Client: My target is the Weissella UPF0342 protein IV68_GL000114: MVNIFDNVNAVATDLRETPQFKNLAEALKQVRANEEANTLFTNFQKAQYALNQAIQSGQEPEEAQMKEWQTIASDMEKFDELKRLMESEQALNQLLTQINNTITQPISELYAQK

My starting nanobody is: QVQLVESGGGLVQAGGSLRLSCTASGRTDNLINFAWFRQAPGKEREFLATVMRIGGYAYYMDSVKGRFTISRDKGKNTVYLQMDSLKPEDTAVYYCTALVDEDGPRRYWGQGTQVTVSS

Folding the sequences together gives this model.
């Protein structure tokens, strides 16, 4: 019996050793050390959660909700710690996309067999 | 006023990939996000994914997460939808949208590009 999750757990363990993960961890630590930045980040997390919930309903989020999101994000750019956090999240998301592409390649190859 | 032009649609075999592009022109200084929708024949238009201008954060419907990737060019008003592991059920007209703050948010739509996935 093949247990794919043994290897998935190994990938999760290795993820902790990547520069992307370490940079995110450090950025979060710096944000949490600045109360004003941390409060703004908390509001941003709430806005992100609300946006994701609206999206999962299958409808486009309301324009006012999207503008509120952008206002919070624009305010975050005023703090060096939050700018570094946003950059670190983007870098990590790129890594996760690469991992997913690697994992799903055999599915694509199966359909490409002629 | 903003105009959106989609490209990259076409015919592809199941399991294949396509990359859609959408370029915004006009007054885009206060762009908030790009998004992709699709509408299959006889079905309601459905939201797929969005990417925010600030920070480049992307959000996806669970139904396409892992197969579709939305991204944008930094410094350009172009958004992409990379579609991998395509299925016949993905056959639809794909629409690009942009939300722009012009004394309040306004949403603009492209004319759509056809994607057909053959079995």
């Amino acid at each position: 019996m093949v247990n794919i999750f043994d290897n998935v757990n190994a990938v999760a363990t290795d993820l902790r050793e990547t520069p992307q993960f370490k940079n995110l961890a450090e950025a979060l630590k710096q944000v949490r050390a600045n109360e004003e930045a941390n409060t703004l980040f908390t509001n941003f997390q709430k806005a992100q959660y609300a946006l994701n919930q609206a999206i999962q309903s299958g409808q486009e989020p309301e324009e006012a909700q999207m503008k509120e999101w952008q206002t919070i994000a624009s305010d975050m750019e005023k703090f060096d710690e939050l700018k570094r956090l946003m950059e670190s999240e983007q870098a990590l998301n790129q890594l996760l996309t690469q991992i997913n592409n690697t994992i799903t390649q055999p599915i694509s190859e199966l359909y490409a067999q002629k | 006023q903003v105009q959106l032009v989609e490209s990259g649609g076409g015919l592809v075999q199941a399991g294949g990939s396509l990359r859609l592009s959408c370029t915004a022109s006009g007054r885009t200084d206060n762009l908030i996000n790009f998004a992709w929708f699709r509408q299959a024949p006889g079905k309601e238009r459905e939201f797929l994914a969005t990417v925010m201008r600030i920070g480049g954060y992307a959000y996806y419907m669970d139904s396409v997460k892992g197969r579709f990737t939305i991204s944008r060019d930094k410094g350009k008003n172009t958004v992409y939808l990379q579609m991998d592991s395509l299925k016949p059920e993905d056959t639809a007209v794909y629409y690009c949208t942009a939300l722009v703050d012009e004394d309040g948010p306004r949403r603009y739509w492209g004319q759509g590009t056809q994607v057909t996935v053959s079995s």

How does it sit?

Consultant: It lies against a largely helical surface. Numbering each chain sequentially, CDR2 gathers around target W69, CDR1 touches M66, and CDR3 forms salt bridges with E60 and K67. The framework rests on target I55. All structures and binding effects here are computed, not measured.

Client: What about I32V, Y59K and L99F together?

Consultant: I32 rests on target M66, K67 and Q70, and L99 on E63 and M66. Y59 hydrogen-bonds to target Q48 and W69 and lies against L51 and I55. Computed binding goes down sharply, and no reliable pose emerges. Losing the well-connected tyrosine may matter, but the three changes can't be separated.

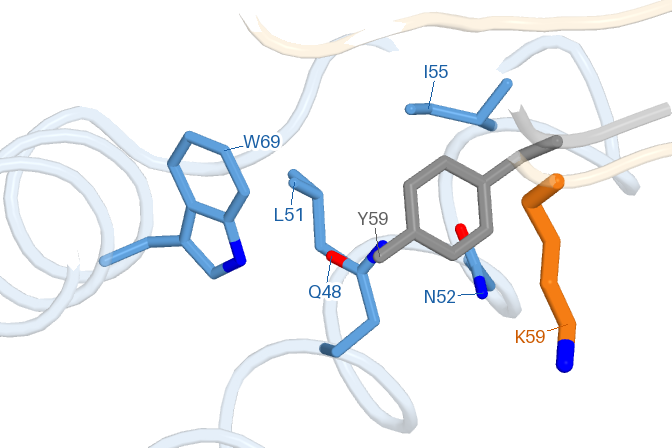
Y59K near target Q48, L51, I55 and W69, with the old side chain gray, the new one orange and target residues blue. Each close-up shows one of several predicted models, with close polar atoms joined by dashes; the text goes by what most predictions agree on, which may be fewer bonds.

Client: And N33L?

Consultant: N33, in CDR1, touches target M66. The change is predicted to be strongly deleterious. Leucine might seem a natural partner for methionine, but without a dependable pose the cause is unclear.

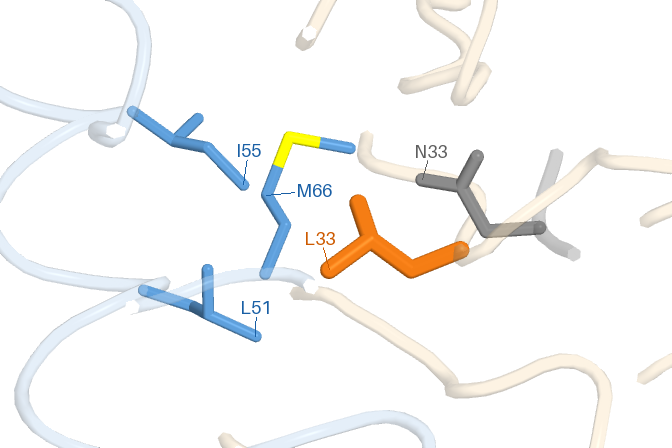
N33L beside target L51, I55 and M66.

Client: How does Y59H fare?

Consultant: It replaces the tyrosine that bonds to target Q48 and W69. Computed binding falls steeply, with no trustworthy pose. Histidine is aromatic but shorter, so it probably can't both reach those partners and cover L51 and I55.

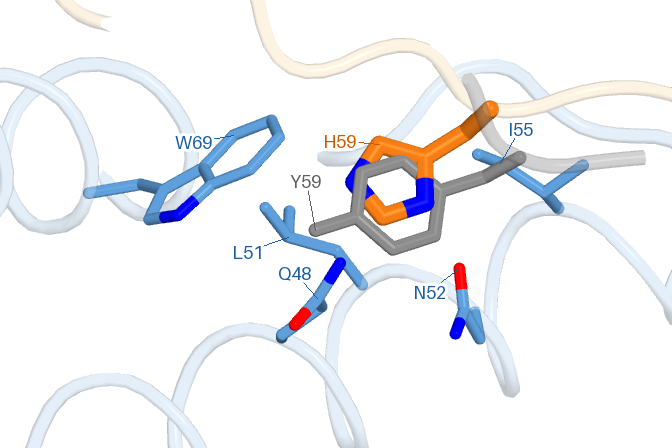
Y59H among target Q48, L51, N52, I55 and W69.

Client: Suppose we pair Y57N with Y59M?

Consultant: Y57 lies against target F44, W69 and M86 and hydrogen-bonds to E89, while Y59 covers the neighboring patch. The pair is predicted to be highly deleterious, leaving the placement uncertain. Removing both rings plausibly strips too much nonpolar surface from CDR2.

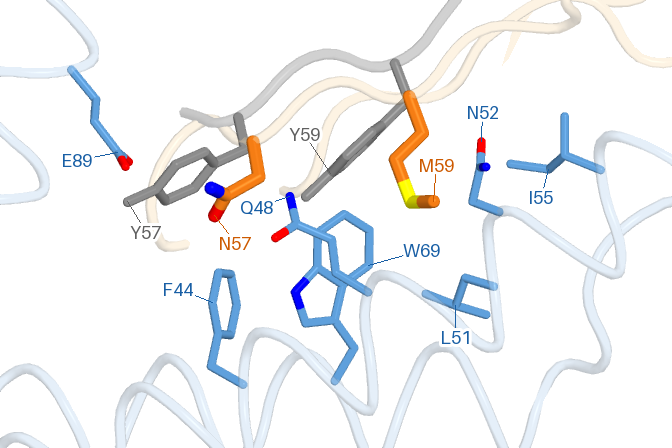
Y57N and Y59M with target F44, Q48, I55, W69 and E89.

Client: What about Y57G with R107K?

Consultant: Besides Y57's contacts around target F44, this involves R107's salt bridge to target E60. Computed binding goes far down, and no convincing complex forms. Lysine keeps the charge while glycine removes a whole side chain, so I suspect Y57G, though neither is isolated.

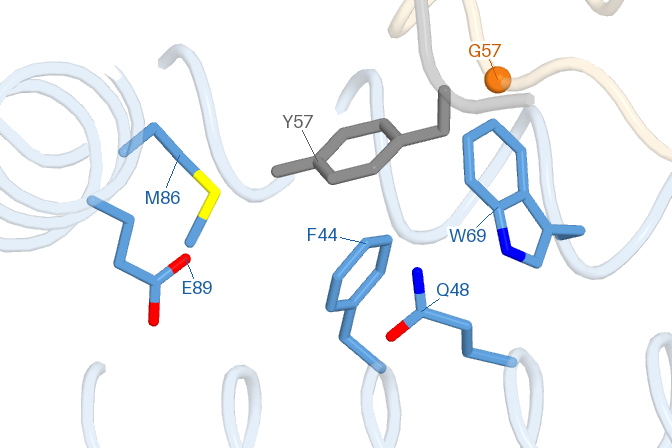
Y57G facing target F44, W69, M86 and E89.

Client: And I54F?

Consultant: I54, in CDR2, sits against target Q70, A73, S74 and E77. The change is predicted to be deleterious. Phenylalanine keeps those neighbors, but binder N33 and M52 both lose target M66, suggesting that the bulkier ring displaces the nearby loops.

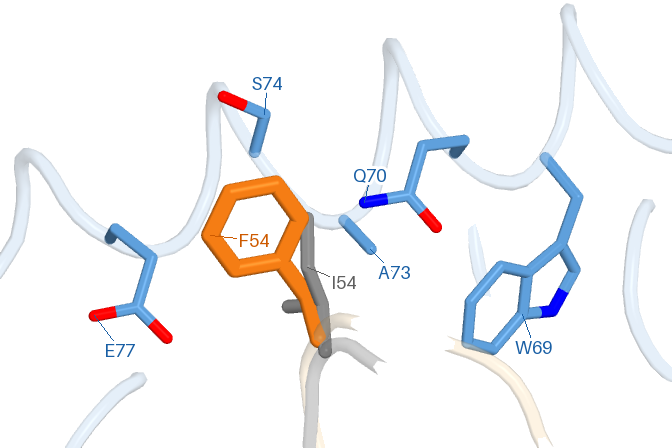
I54F alongside target Q70, A73, S74 and E77.

Client: What happens with N30D and V100I?

Consultant: N30 in CDR1 and V100 in CDR3 have no consistent contact with the target. Computed binding goes up, and this replaces the start as the working design. Neither new residue engages the target, though binder F47 gains a backbone hydrogen bond to target G58. Any benefit is probably indirect, and I can't assign it to either change.

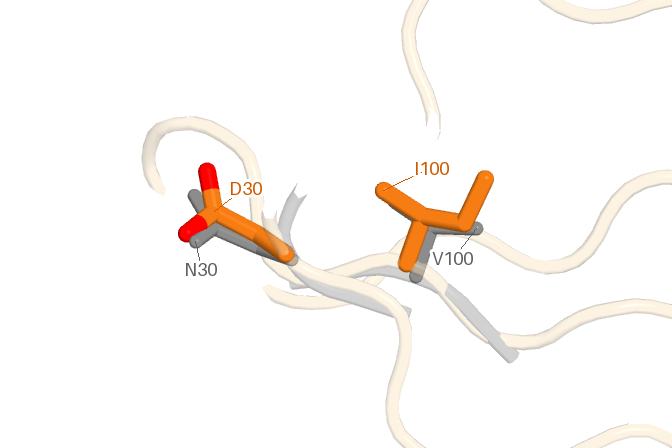
N30D and V100I, with no target residue close enough to draw.

Client: On that design, what about N33L, M52F and D103N?

Consultant: N33 touches target M66, M52 touches M66 and W69, and D103 has no steady partner. The combination is predicted to be beneficial, and all three changes carry forward.

The nanobody shifts. L33 now meets target I55, while F52 nestles against Q48, L51, N52 and W69. N103 remains without a steady partner. Binder I32 gains target W69, and F47 trades its G58 bond for contact with Q56. N33L alone lowered computed binding in the starting design, so leucine may suit only this new arrangement.

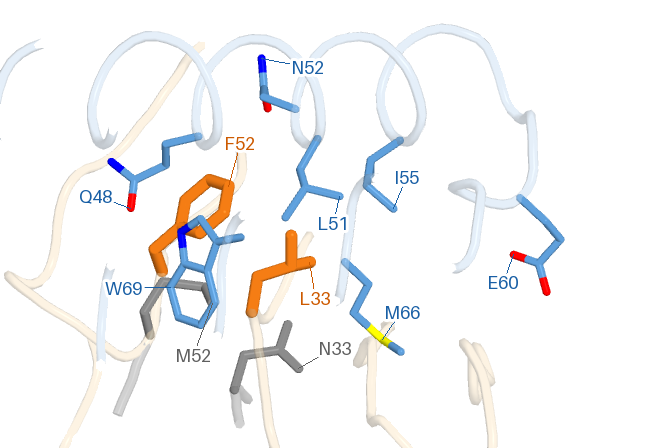
M52F and N33L near target Q48, L51, I55, M66 and W69.

Client: How about I54W, L99D and P105R?

Consultant: In the working design, I54 lies on target F44, W69 and M86, L99 on P61, and P105 on E63 and M66. Computed binding drops heavily, with no credible pose. Tryptophan may crowd its site, aspartate brings charge to a nonpolar contact, and losing proline may loosen CDR3. Any of these could be responsible.

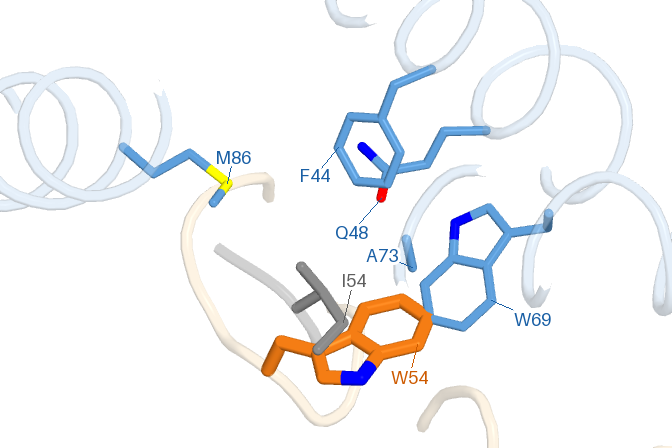
I54W laid onto the earlier design's pose, near target F44, W69 and M86.

Client: And L31I?

Consultant: L31, in CDR1, makes no lasting target contact. Computed binding rises, so I31 joins the working design. It stays off the target too, but binder L99 gains target M66 and M61 gains Q56. Meanwhile F52 loses target N52, other contacts slip, and binder D101 approaches the like-charged E63. These mixed shifts don't clearly explain the gain.

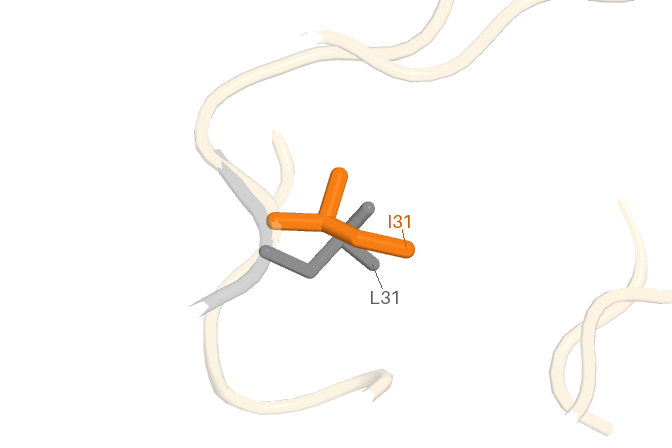
L31I, with no target residue near enough to show.

Client: What does F52I do?

Consultant: F52 sits against target Q48, L51 and W69. The change is predicted to be strongly deleterious, and the pose becomes unreliable. Isoleucine is hydrophobic too, but probably lacks the reach and flat face to span that patch.

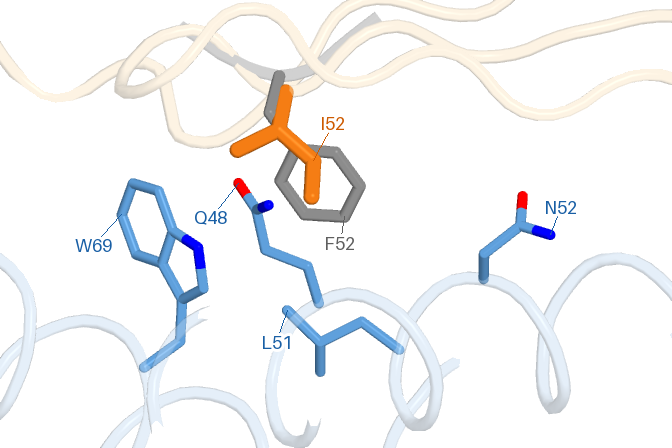
F52I laid onto the earlier design's pose, with target Q48, L51, N52 and W69.

Client: What about F52M with N103D?

Consultant: Both restore starting residues, replacing the ring beside target W69 and an asparagine that grazes target E63. Computed binding goes down a long way, without a settled pose. The lost ring could explain it, as could a negative charge near E63.

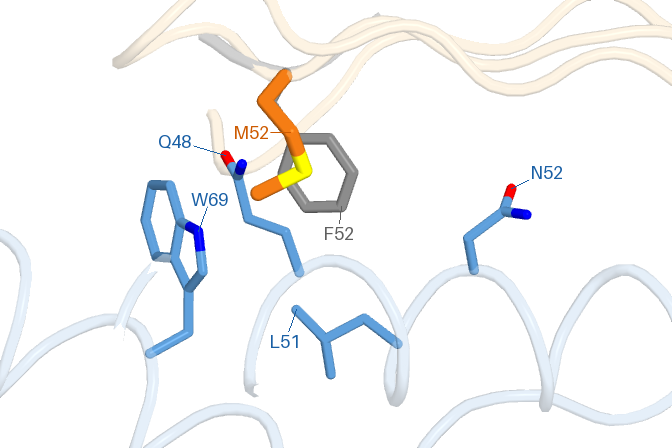
F52M laid onto the earlier design's pose, beside target Q48, L51 and W69.

Client: And Y59R?

Consultant: Y59 now rests on target Q48, Y49 and N52. The prediction is strongly deleterious, with no clear placement. Arginine can hydrogen-bond, but its flexible, charged side chain is probably a poor substitute for a ring on this uncharged patch.

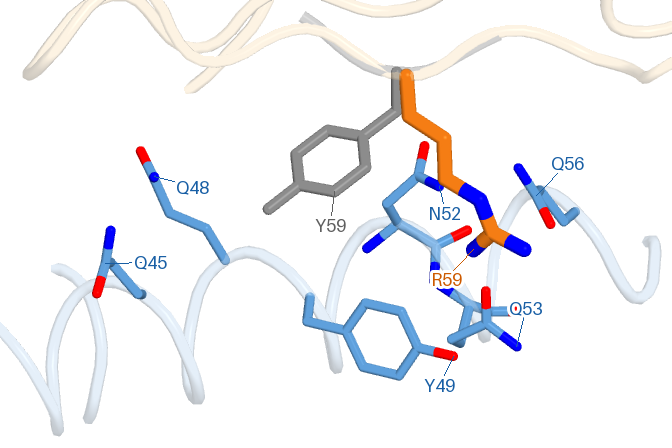
Y59R laid onto the earlier design's pose, near target Q48, Y49 and N52.

Client: How does L99I do?

Consultant: L99 contacts target P61 and M66. Computed binding goes down sharply. Isoleucine meets target I55 instead, binder D101 swaps its K67 salt bridge for a hydrogen bond to Q70, and P105 moves from E60 to E63. Branching nearer the backbone seems to reposition CDR3.

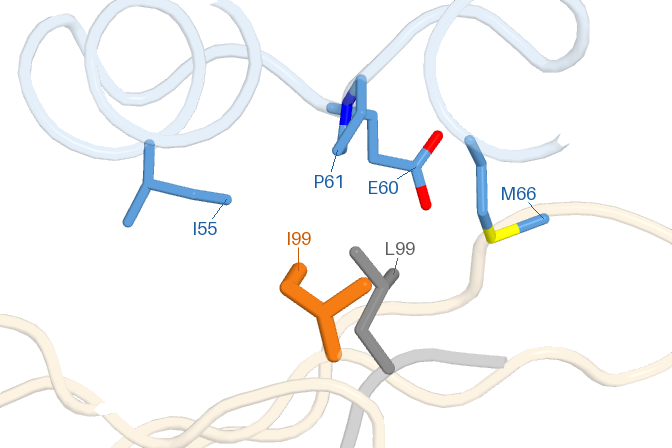
L99I among target I55, E60, P61 and M66.

Client: And F52M by itself?

Consultant: That replaces the ring against target Q48, L51 and W69 while keeping N103. It is predicted to be severely deleterious, with no dependable pose, so losing phenylalanine is enough. Methionine served in the starting pose, but the shifted arrangement, with L33, appears to need the ring.

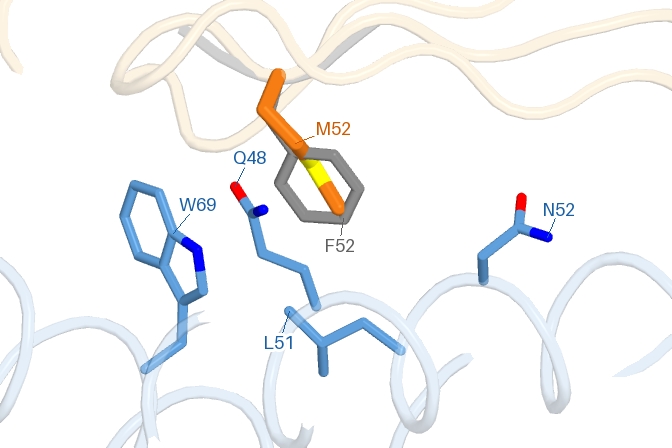
F52M laid onto the earlier design's pose, facing target Q48, L51, N52 and W69.

Client: What about Y57F, I100S and N103A?

Consultant: Y57 lies against target F41, F44, Q48 and M86 and hydrogen-bonds to E89. I100 just brushes target M66, and N103 brushes E63. Computed binding falls greatly. F57 only skims E89, S100 still grazes M66, and A103 loses touch. Binder R53 gains target W69 and Q70, but T50 loses its bond to N52 and Y59 leaves Y49. The missing tyrosine hydroxyl is a plausible cause, though it isn't isolated.

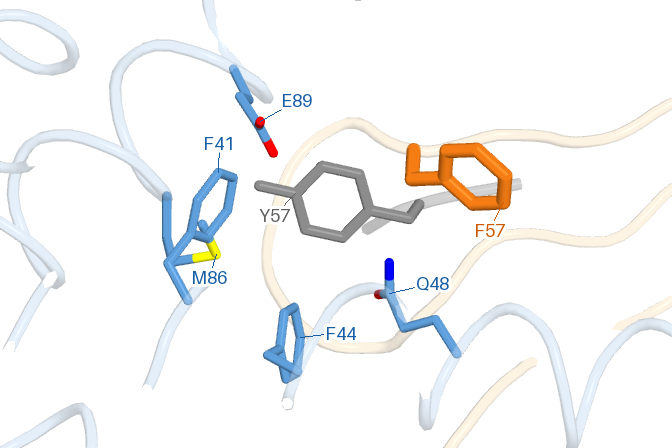
Y57F with target F41, F44, Q48, M86 and E89.

Client: Which design comes out best?

Consultant: The one carrying N30D, L31I, N33L, M52F, V100I and D103N. Its computed binding is far above the start's, and its interface is confidently modelled: QVQLVESGGGLVQAGGSLRLSCTASGRTDDIILFAWFRQAPGKEREFLATVFRIGGYAYYMDSVKGRFTISRDKGKNTVYLQMDSLKPEDTAVYYCTALIDENGPRRYWGQGTQVTVSS

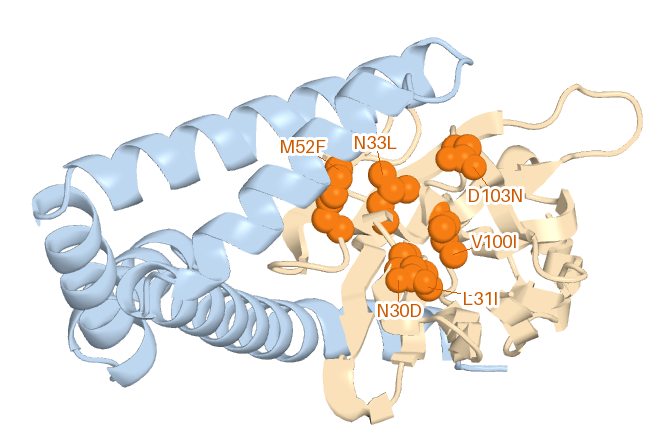
The final complex, with the target pale blue, the binder pale orange and side chains differing from the start as orange spheres.

Client: So what does this target want?

Consultant: The predictions favor three aromatic side chains in CDR2: F52 against target L51 and W69, Y57 on F41 and F44 with its hydroxyl reaching E89, and Y59 along Q48, Y49 and N52. Around them they favor medium-sized nonpolar residues: I32 and I54 beside target W69, L99 on P61 and M66, and L33 on I55, provided F52 accompanies it. At the edge, binder D101 and R107 pair with target K67 and E60.

They disfavor removing those rings, adding bulk at binder position 54, or even swapping leucine for isoleucine at 99. Positions with little direct contact, such as 31, can still improve predicted binding, and a change should always be judged in the design that carries it.